# Fitting an antibody to a Bacillus glutaredoxin

On this glutaredoxin family protein from Bacillus, the antibody covers a patch of loops and neighboring helices. The surface includes an acidic loop, a pair of aromatic side chains and a largely hydrophobic stretch where a helix meets another loop.

Target sequence: MLVVLYSDDNCFYCQKQKEWFDAQNVEFDERDISKEKNLKEVQQLGAIGVPFTVIYKEYETIKISGLNYKKLKKHLGLV

Starting antibody Fv: VH: QVQLVQSGPEVKKPGTSMKISCKASGFTSTRYRVQWVRQARGQRLEWIGWIRIDSGITNYAQKFQERVTITRDMSTSTAYMELSSLRSEDTAVYYCAAFYFKGSIYEYWGQGTLVTVSS VL: DIQMTQSPSSLSASVGDRVTITCRASQSDDNYLNWYQQKPGRAPKLLIYAADKLESGVPSRFSGSGSGTDFTLTISSLQPEDFATYYCQQQLLFQSTFGQGTKLEIK

Every structure and outcome here comes from computational prediction, not from an experiment. Antibody residues carry HC or LC for heavy or light chain, and unprefixed residues belong to the target. Numbering runs sequentially along each chain instead of following an antibody scheme.

## The acidic loop and its aromatic neighbors

The first design makes HC R31F in CDR-H1, where the arginine lies against D9 and hydrogen bonds to its backbone and to N10. Predicted engagement of the target wanes. The phenylalanine only grazes those residues, the antibody shifts, and HC R52 loses its salt bridge to D9. A nonpolar ring probably suits this polar loop poorly.

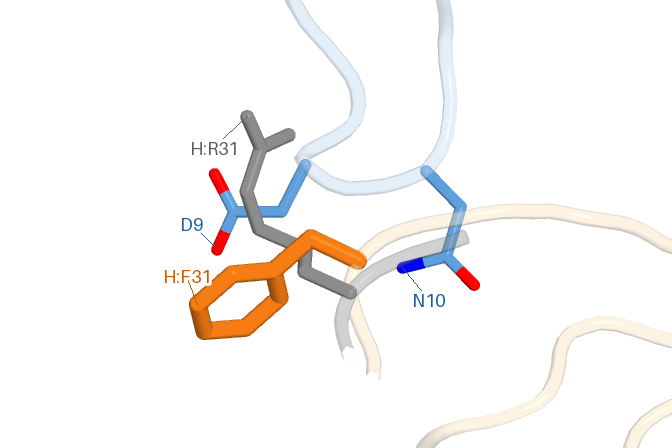
HC R31F beside D9 and N10, with the old binder laid onto the new pose, the old side chain gray, the new one orange and target residues blue. The close-ups each come from a single predicted structure, whose polar contacts are dashed; the text follows the consensus of the predictions, so the two can differ.

Next, HC F101M is paired with LC Y32E. The CDR-H3 phenylalanine touches N10, C11, F12 and Q15, while the CDR-L1 tyrosine rests on Y13 and P51. Relative to the starting design, the pair seems to disfavor complex formation in the model. Methionine misses Q15, and glutamate loses P51 but hydrogen bonds to the F12 backbone. Either substitution could be responsible.

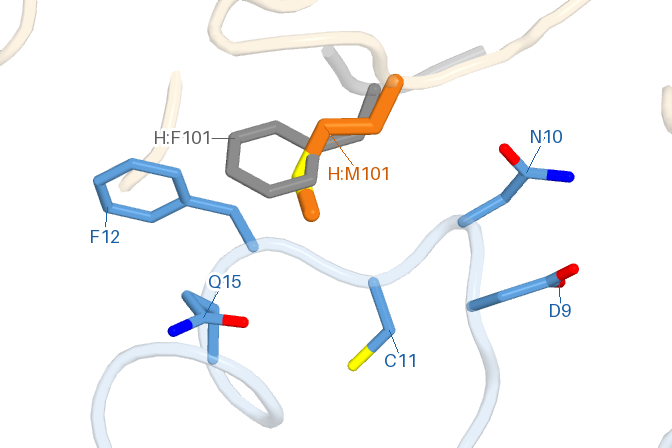
HC F101M among target N10, C11, F12 and Q15.

LC Y32E alone removes the same ring from Y13 and P51. It produces about equivalent predicted binding, and the starting design stays. Glutamate still touches Y13, so the previous loss likely came from HC F101M or from the combination.

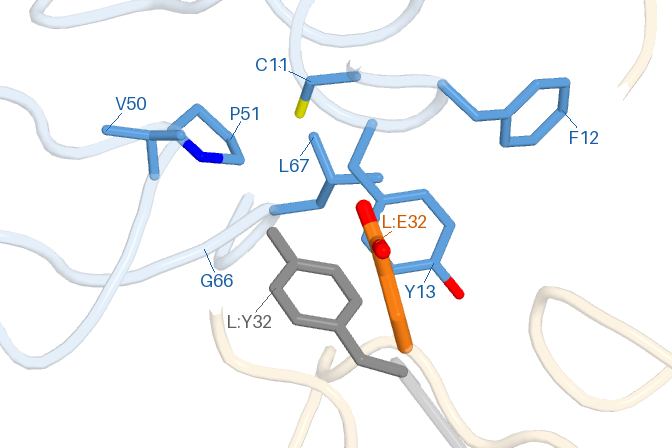
LC Y32E near target F12, Y13 and P51.

## The hydrophobic patch around I48

LC F94I changes a CDR-L3 phenylalanine that nestles among I33, L39, V42, Q43, I48 and G49 and shares a backbone hydrogen bond with I48. Predicted affinity worsens sharply. The model finds no reliable placement for the antibody, so there are no new contacts to read. A shorter side chain that branches next to the backbone may fit this patch badly.

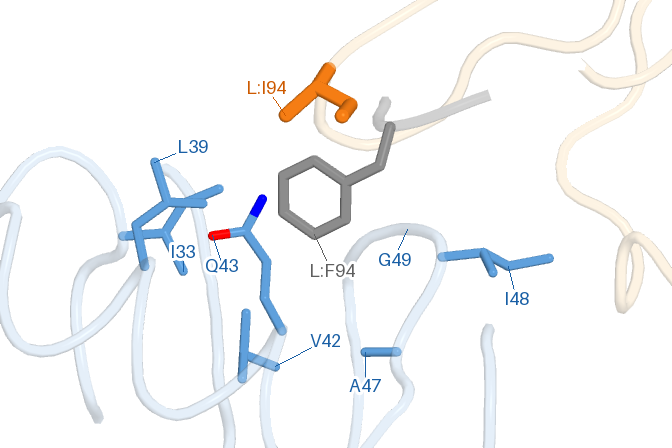
LC F94I with target I33, L39, V42 and I48.

Another design combines LC F94L, at the same patch, with LC K53Q, whose lysine lies against F12. Together they shift computed binding unfavorably. The antibody moves, leaving the leucine just brushing Q43 and the glutamine just brushing Y69. Both positions lose their hold, so neither can take the blame alone.

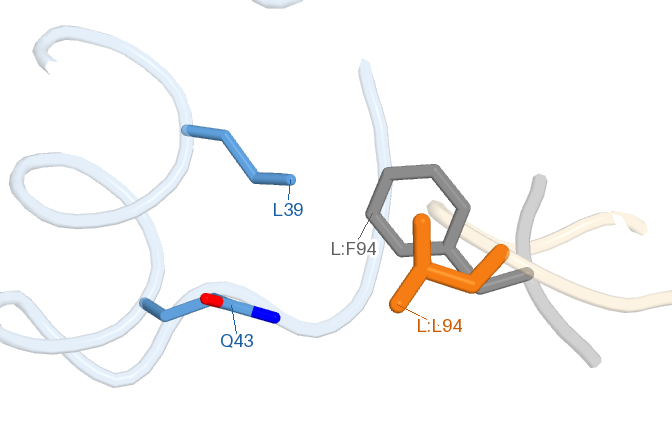
LC F94L near target L39 and Q43, with the old binder laid onto the new pose.

## From D8 to the neighboring helix

HC R33F replaces an arginine that forms a salt bridge with D8, and LC Y32Q accompanies it, replacing the ring on Y13 and P51. Predicted engagement falls steeply, and no dependable pose emerges. Losing the charge pair is a plausible cause, though this design does not isolate it.

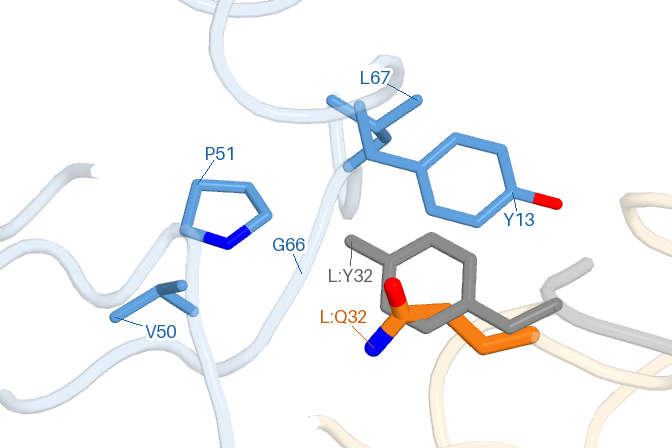
LC Y32Q near target Y13, V50 and P51.

HC I57L alters a CDR-H2 isoleucine that touches only E36. Relative to the starting design, it is predicted to favor complex formation. Leucine keeps E36 and also reaches S34 and L39, probably because branching farther from the backbone spreads it across the end of the helix. HC I57L is carried forward in the best design so far.

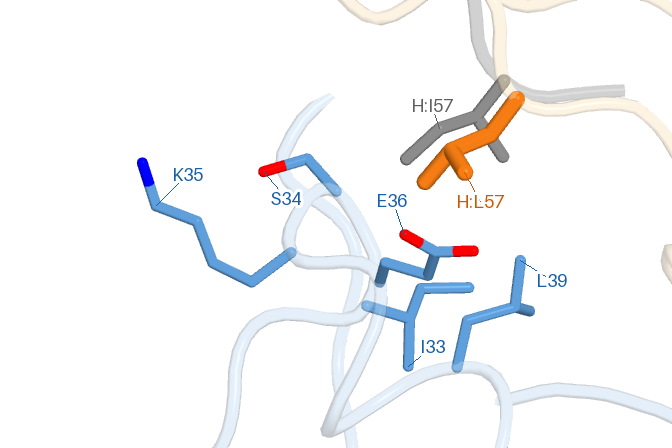
HC I57L beside target S34, E36 and L39.

## CDR-L3 against I48 and G49

On this background, LC F94L is tried alone, replacing a ring whose contacts now also include A47. It produces roughly equivalent modelled binding and is not kept. Leucine touches only I48 and G49, but LC I2 picks up I48 while LC L93 reaches D8 and V50, which may compensate. The earlier loss with this substitution may therefore reflect LC K53Q or the different background.

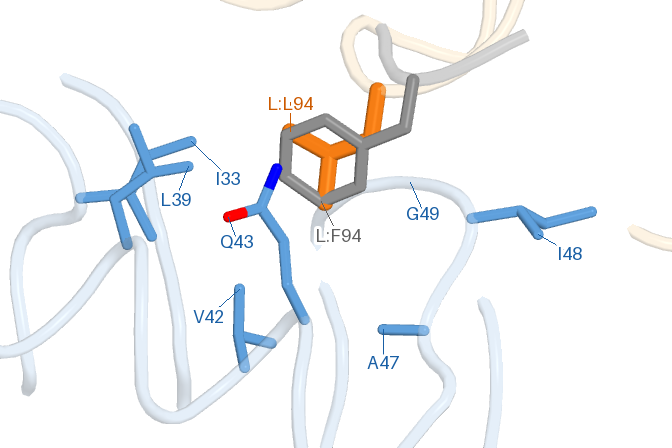
LC F94L with target L39, V42, I48 and G49.

LC L92G removes a side chain that leans on I48, at a position whose backbone hydrogen bonds to G49. Expected affinity worsens. The backbone bond survives but the I48 contact disappears, suggesting that the side chain matters. Glycine may also loosen the loop.

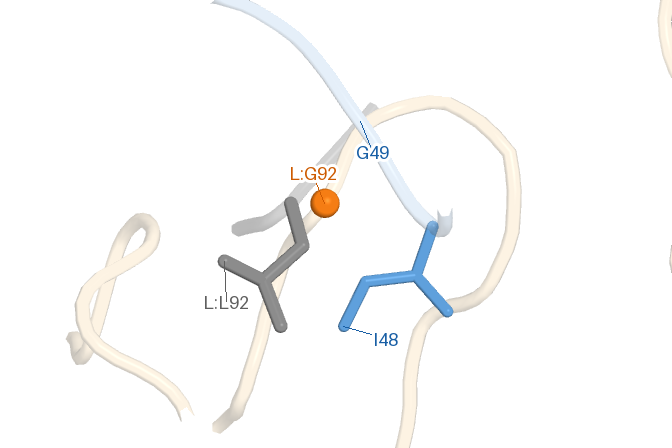
LC L92G beside target I48 and G49.

LC F94Q puts a polar amide in place of the ring lying among I33, L39, V42 and I48. Predicted binding shifts unfavorably by a large margin. Glutamine makes no lasting contact, the antibody moves, and HC L57 comes away from E36 and L39. This greasy patch probably offers little to repay an amide for shedding its water.

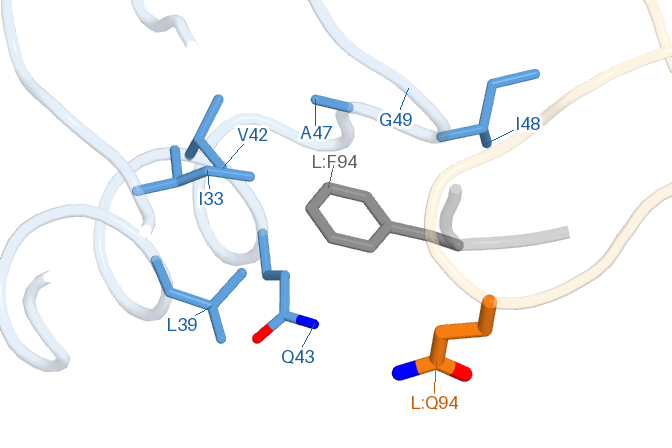
LC F94Q with target I33, L39, V42 and I48.

## Around Y13, V50 and G66

LC Y32P replaces a tyrosine that, in the best design so far, touches Y13 and P51 and hydrogen bonds with Y13 and the V50 backbone. Modelled engagement persists about unchanged. Proline retains only the packing against Y13, so the other contacts appear dispensable. The tyrosine stays for now.

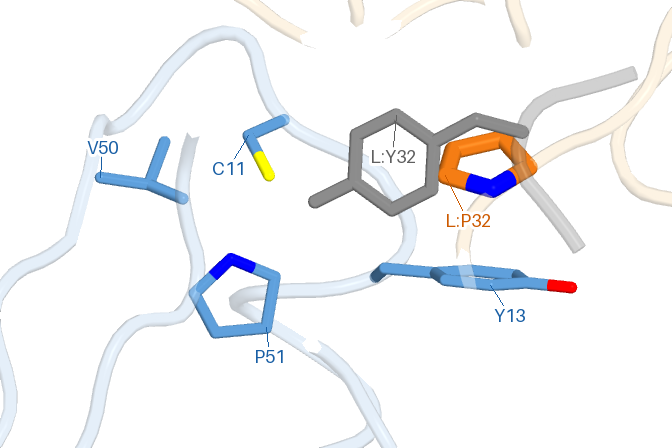
LC Y32P near target Y13, V50 and P51.

LC Y32F strips the hydroxyl from that tyrosine, while HC R31P removes an arginine that forms a salt bridge with D9 and a hydrogen bond with N10. The pair is predicted to strongly disfavor complex formation, and no trustworthy pose results. Since LC position 32 tolerates more drastic changes, suspicion falls on HC R31P, which loses a charge and constrains the backbone, but it is not tested alone.

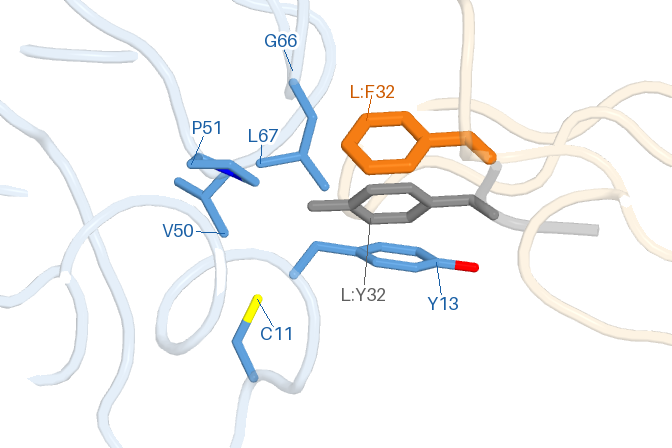
LC Y32F near target Y13, V50 and P51.

LC Y32N swaps the same tyrosine, with its contacts to Y13, V50 and P51, for a small amide. It produces much the same computed binding and is set aside. Like glutamate and proline, asparagine keeps contact with Y13, which may be all this position needs.

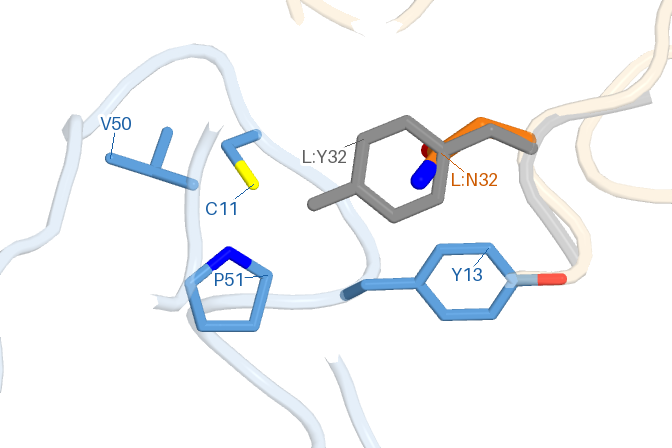
LC Y32N with target C11, Y13, V50 and P51.

LC N31Y and LC L92T come together. The asparagine touches only Y13, while the leucine rests on I48 and pairs its backbone with G49. Predicted affinity improves, and both are carried forward.

The new tyrosine lies across I48, G49, V50, S65 and G66 and hydrogen bonds to the backbones of G49, P51 and G66. Threonine keeps the I48 contact and hydrogen bonds to the backbones of I48 and V50, while LC D30 gains a backbone bond with L67. Glycines leave the target's main chain accessible, which likely suits side chains that can both pack and offer a hydroxyl. The credit cannot be divided from this design alone.

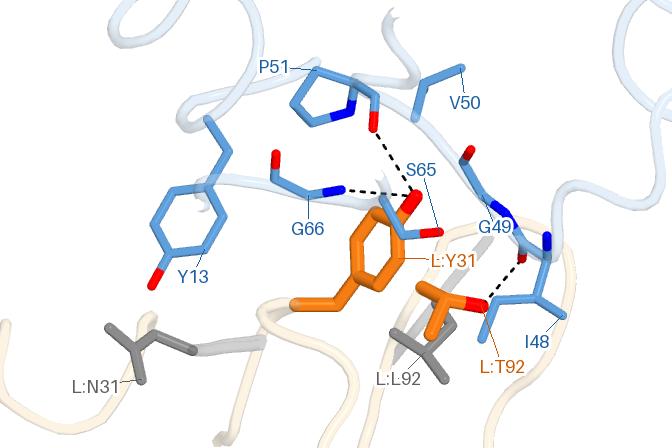
LC N31Y and LC L92T near target I48, G49, V50 and G66, with the old binder laid onto the new pose.

LC Y32Q now returns by itself, replacing a tyrosine that lies against F12 and Y13 and hydrogen bonds to both their backbones. Placed in the best design so far, it shifts predicted binding favorably and is kept. Glutamine still touches both residues, without those bonds. Elsewhere, HC R33 gains a hydrogen bond to N10 and LC L93 meets V50, while HC F101 and LC F94 lose backbone bonds. A slimmer neighbor for LC Y31 may let the interface settle, but these mixed changes give no clear explanation.

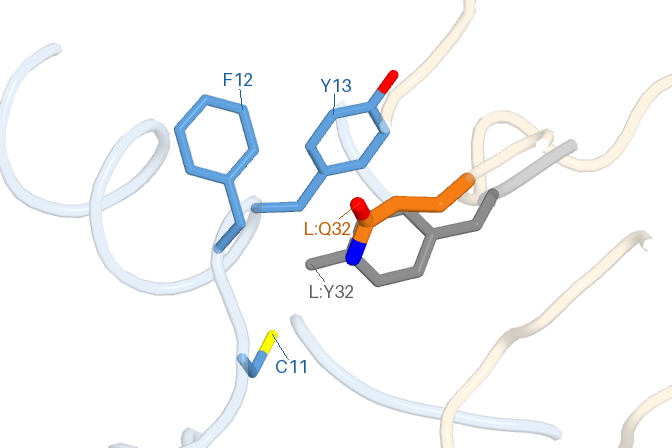
LC Y32Q beside target C11, F12 and Y13.

## CDR-H1 and CDR-L1

HC R31K changes the arginine that pairs with D9 and bonds through its backbone to N10. Alongside it, LC Q32Y restores tyrosine where glutamine touches F12 and Y13. Computed engagement weakens. Lysine keeps the salt bridge but not the N10 bond, and tyrosine regains its backbone bonds. Undoing the previous gain could account for the result, so lysine itself is not shown to be harmful.

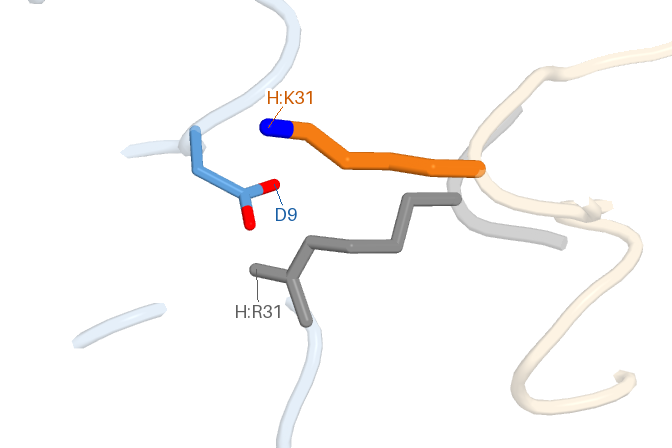
HC R31K beside target D9.

LC Y31S removes the ring that spans I48, G49, V50, S65 and G66. Relative to the best design so far, it seems to disfavor complex formation in the model. Serine only skims Y13, and LC D30 loses its backbone bond to L67. With LC T92 still present, this supports a contribution from the tyrosine itself: a hydroxyl apparently needs the ring's reach and surface here.

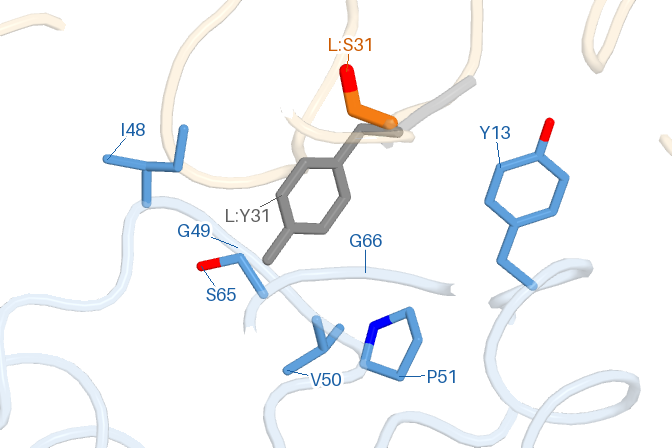
LC Y31S with target Y13, G49, V50 and G66.

## CDR-H3 and CDR-L3

HC F101A trims the ring touching N10, F12 and Q15, while LC Q95I replaces a glutamine resting on I48. The pair leaves predicted binding about where it was and is not adopted. Alanine touches only N10, and isoleucine stays on I48. New backbone hydrogen bonds from HC R33 to N10 and HC G103 to Q15 may offset the missing ring, or one substitution may mask the other.

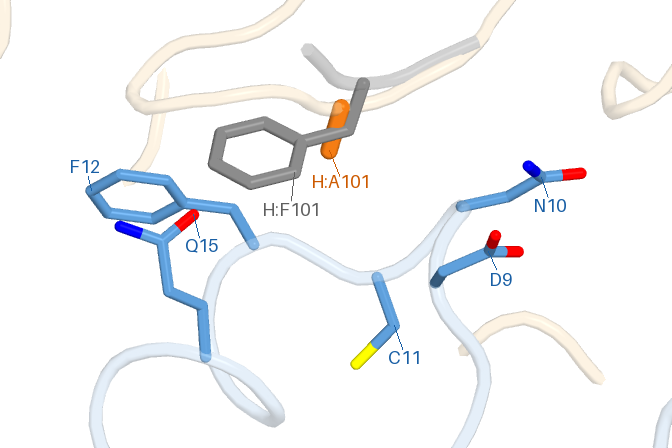
HC F101A near target N10, F12 and Q15.

## The whole interface

The best design overall carries HC I57L, LC N31Y, LC Y32Q and LC L92T. Its predicted binding is far better than that of the starting antibody, and its interface is modelled with confidence.

Final sequence: VH: QVQLVQSGPEVKKPGTSMKISCKASGFTSTRYRVQWVRQARGQRLEWIGWIRIDSGLTNYAQKFQERVTITRDMSTSTAYMELSSLRSEDTAVYYCAAFYFKGSIYEYWGQGTLVTVSS VL: DIQMTQSPSSLSASVGDRVTITCRASQSDDYQLNWYQQKPGRAPKLLIYAADKLESGVPSRFSGSGSGTDFTLTISSLQPEDFATYYCQQQTLFQSTFGQGTKLEIK

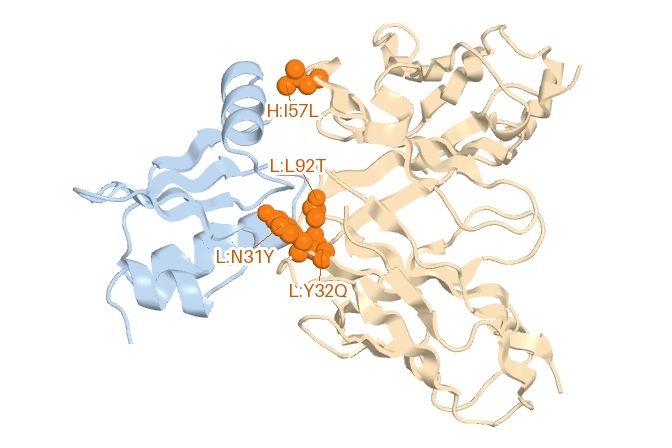
The final complex, with the target pale blue, the binder pale orange and side chains that differ from the start as orange spheres.

At the acidic loop, the predictions favor positive, hydrogen-bonding side chains: HC R31, HC R33 and HC R52 facing D8, D9 and N10. At the hydrophobic patch, they favor leucine at HC 57 and phenylalanine at LC 94, where leucine is tolerated in one background. Along the backbone around G49 and G66, they favor tyrosine at LC 31 together with threonine at LC 92. LC 32 accepts varied side chains that stay against Y13, with glutamine preferred over tyrosine once LC Y31 and LC T92 are in place.

The predictions argue against isoleucine or glutamine at LC 94, glycine at LC 92, serine at LC 31 and phenylalanine at HC 31. Proline at HC 31 and phenylalanine at HC 33 also look risky, though that evidence comes only from paired substitutions.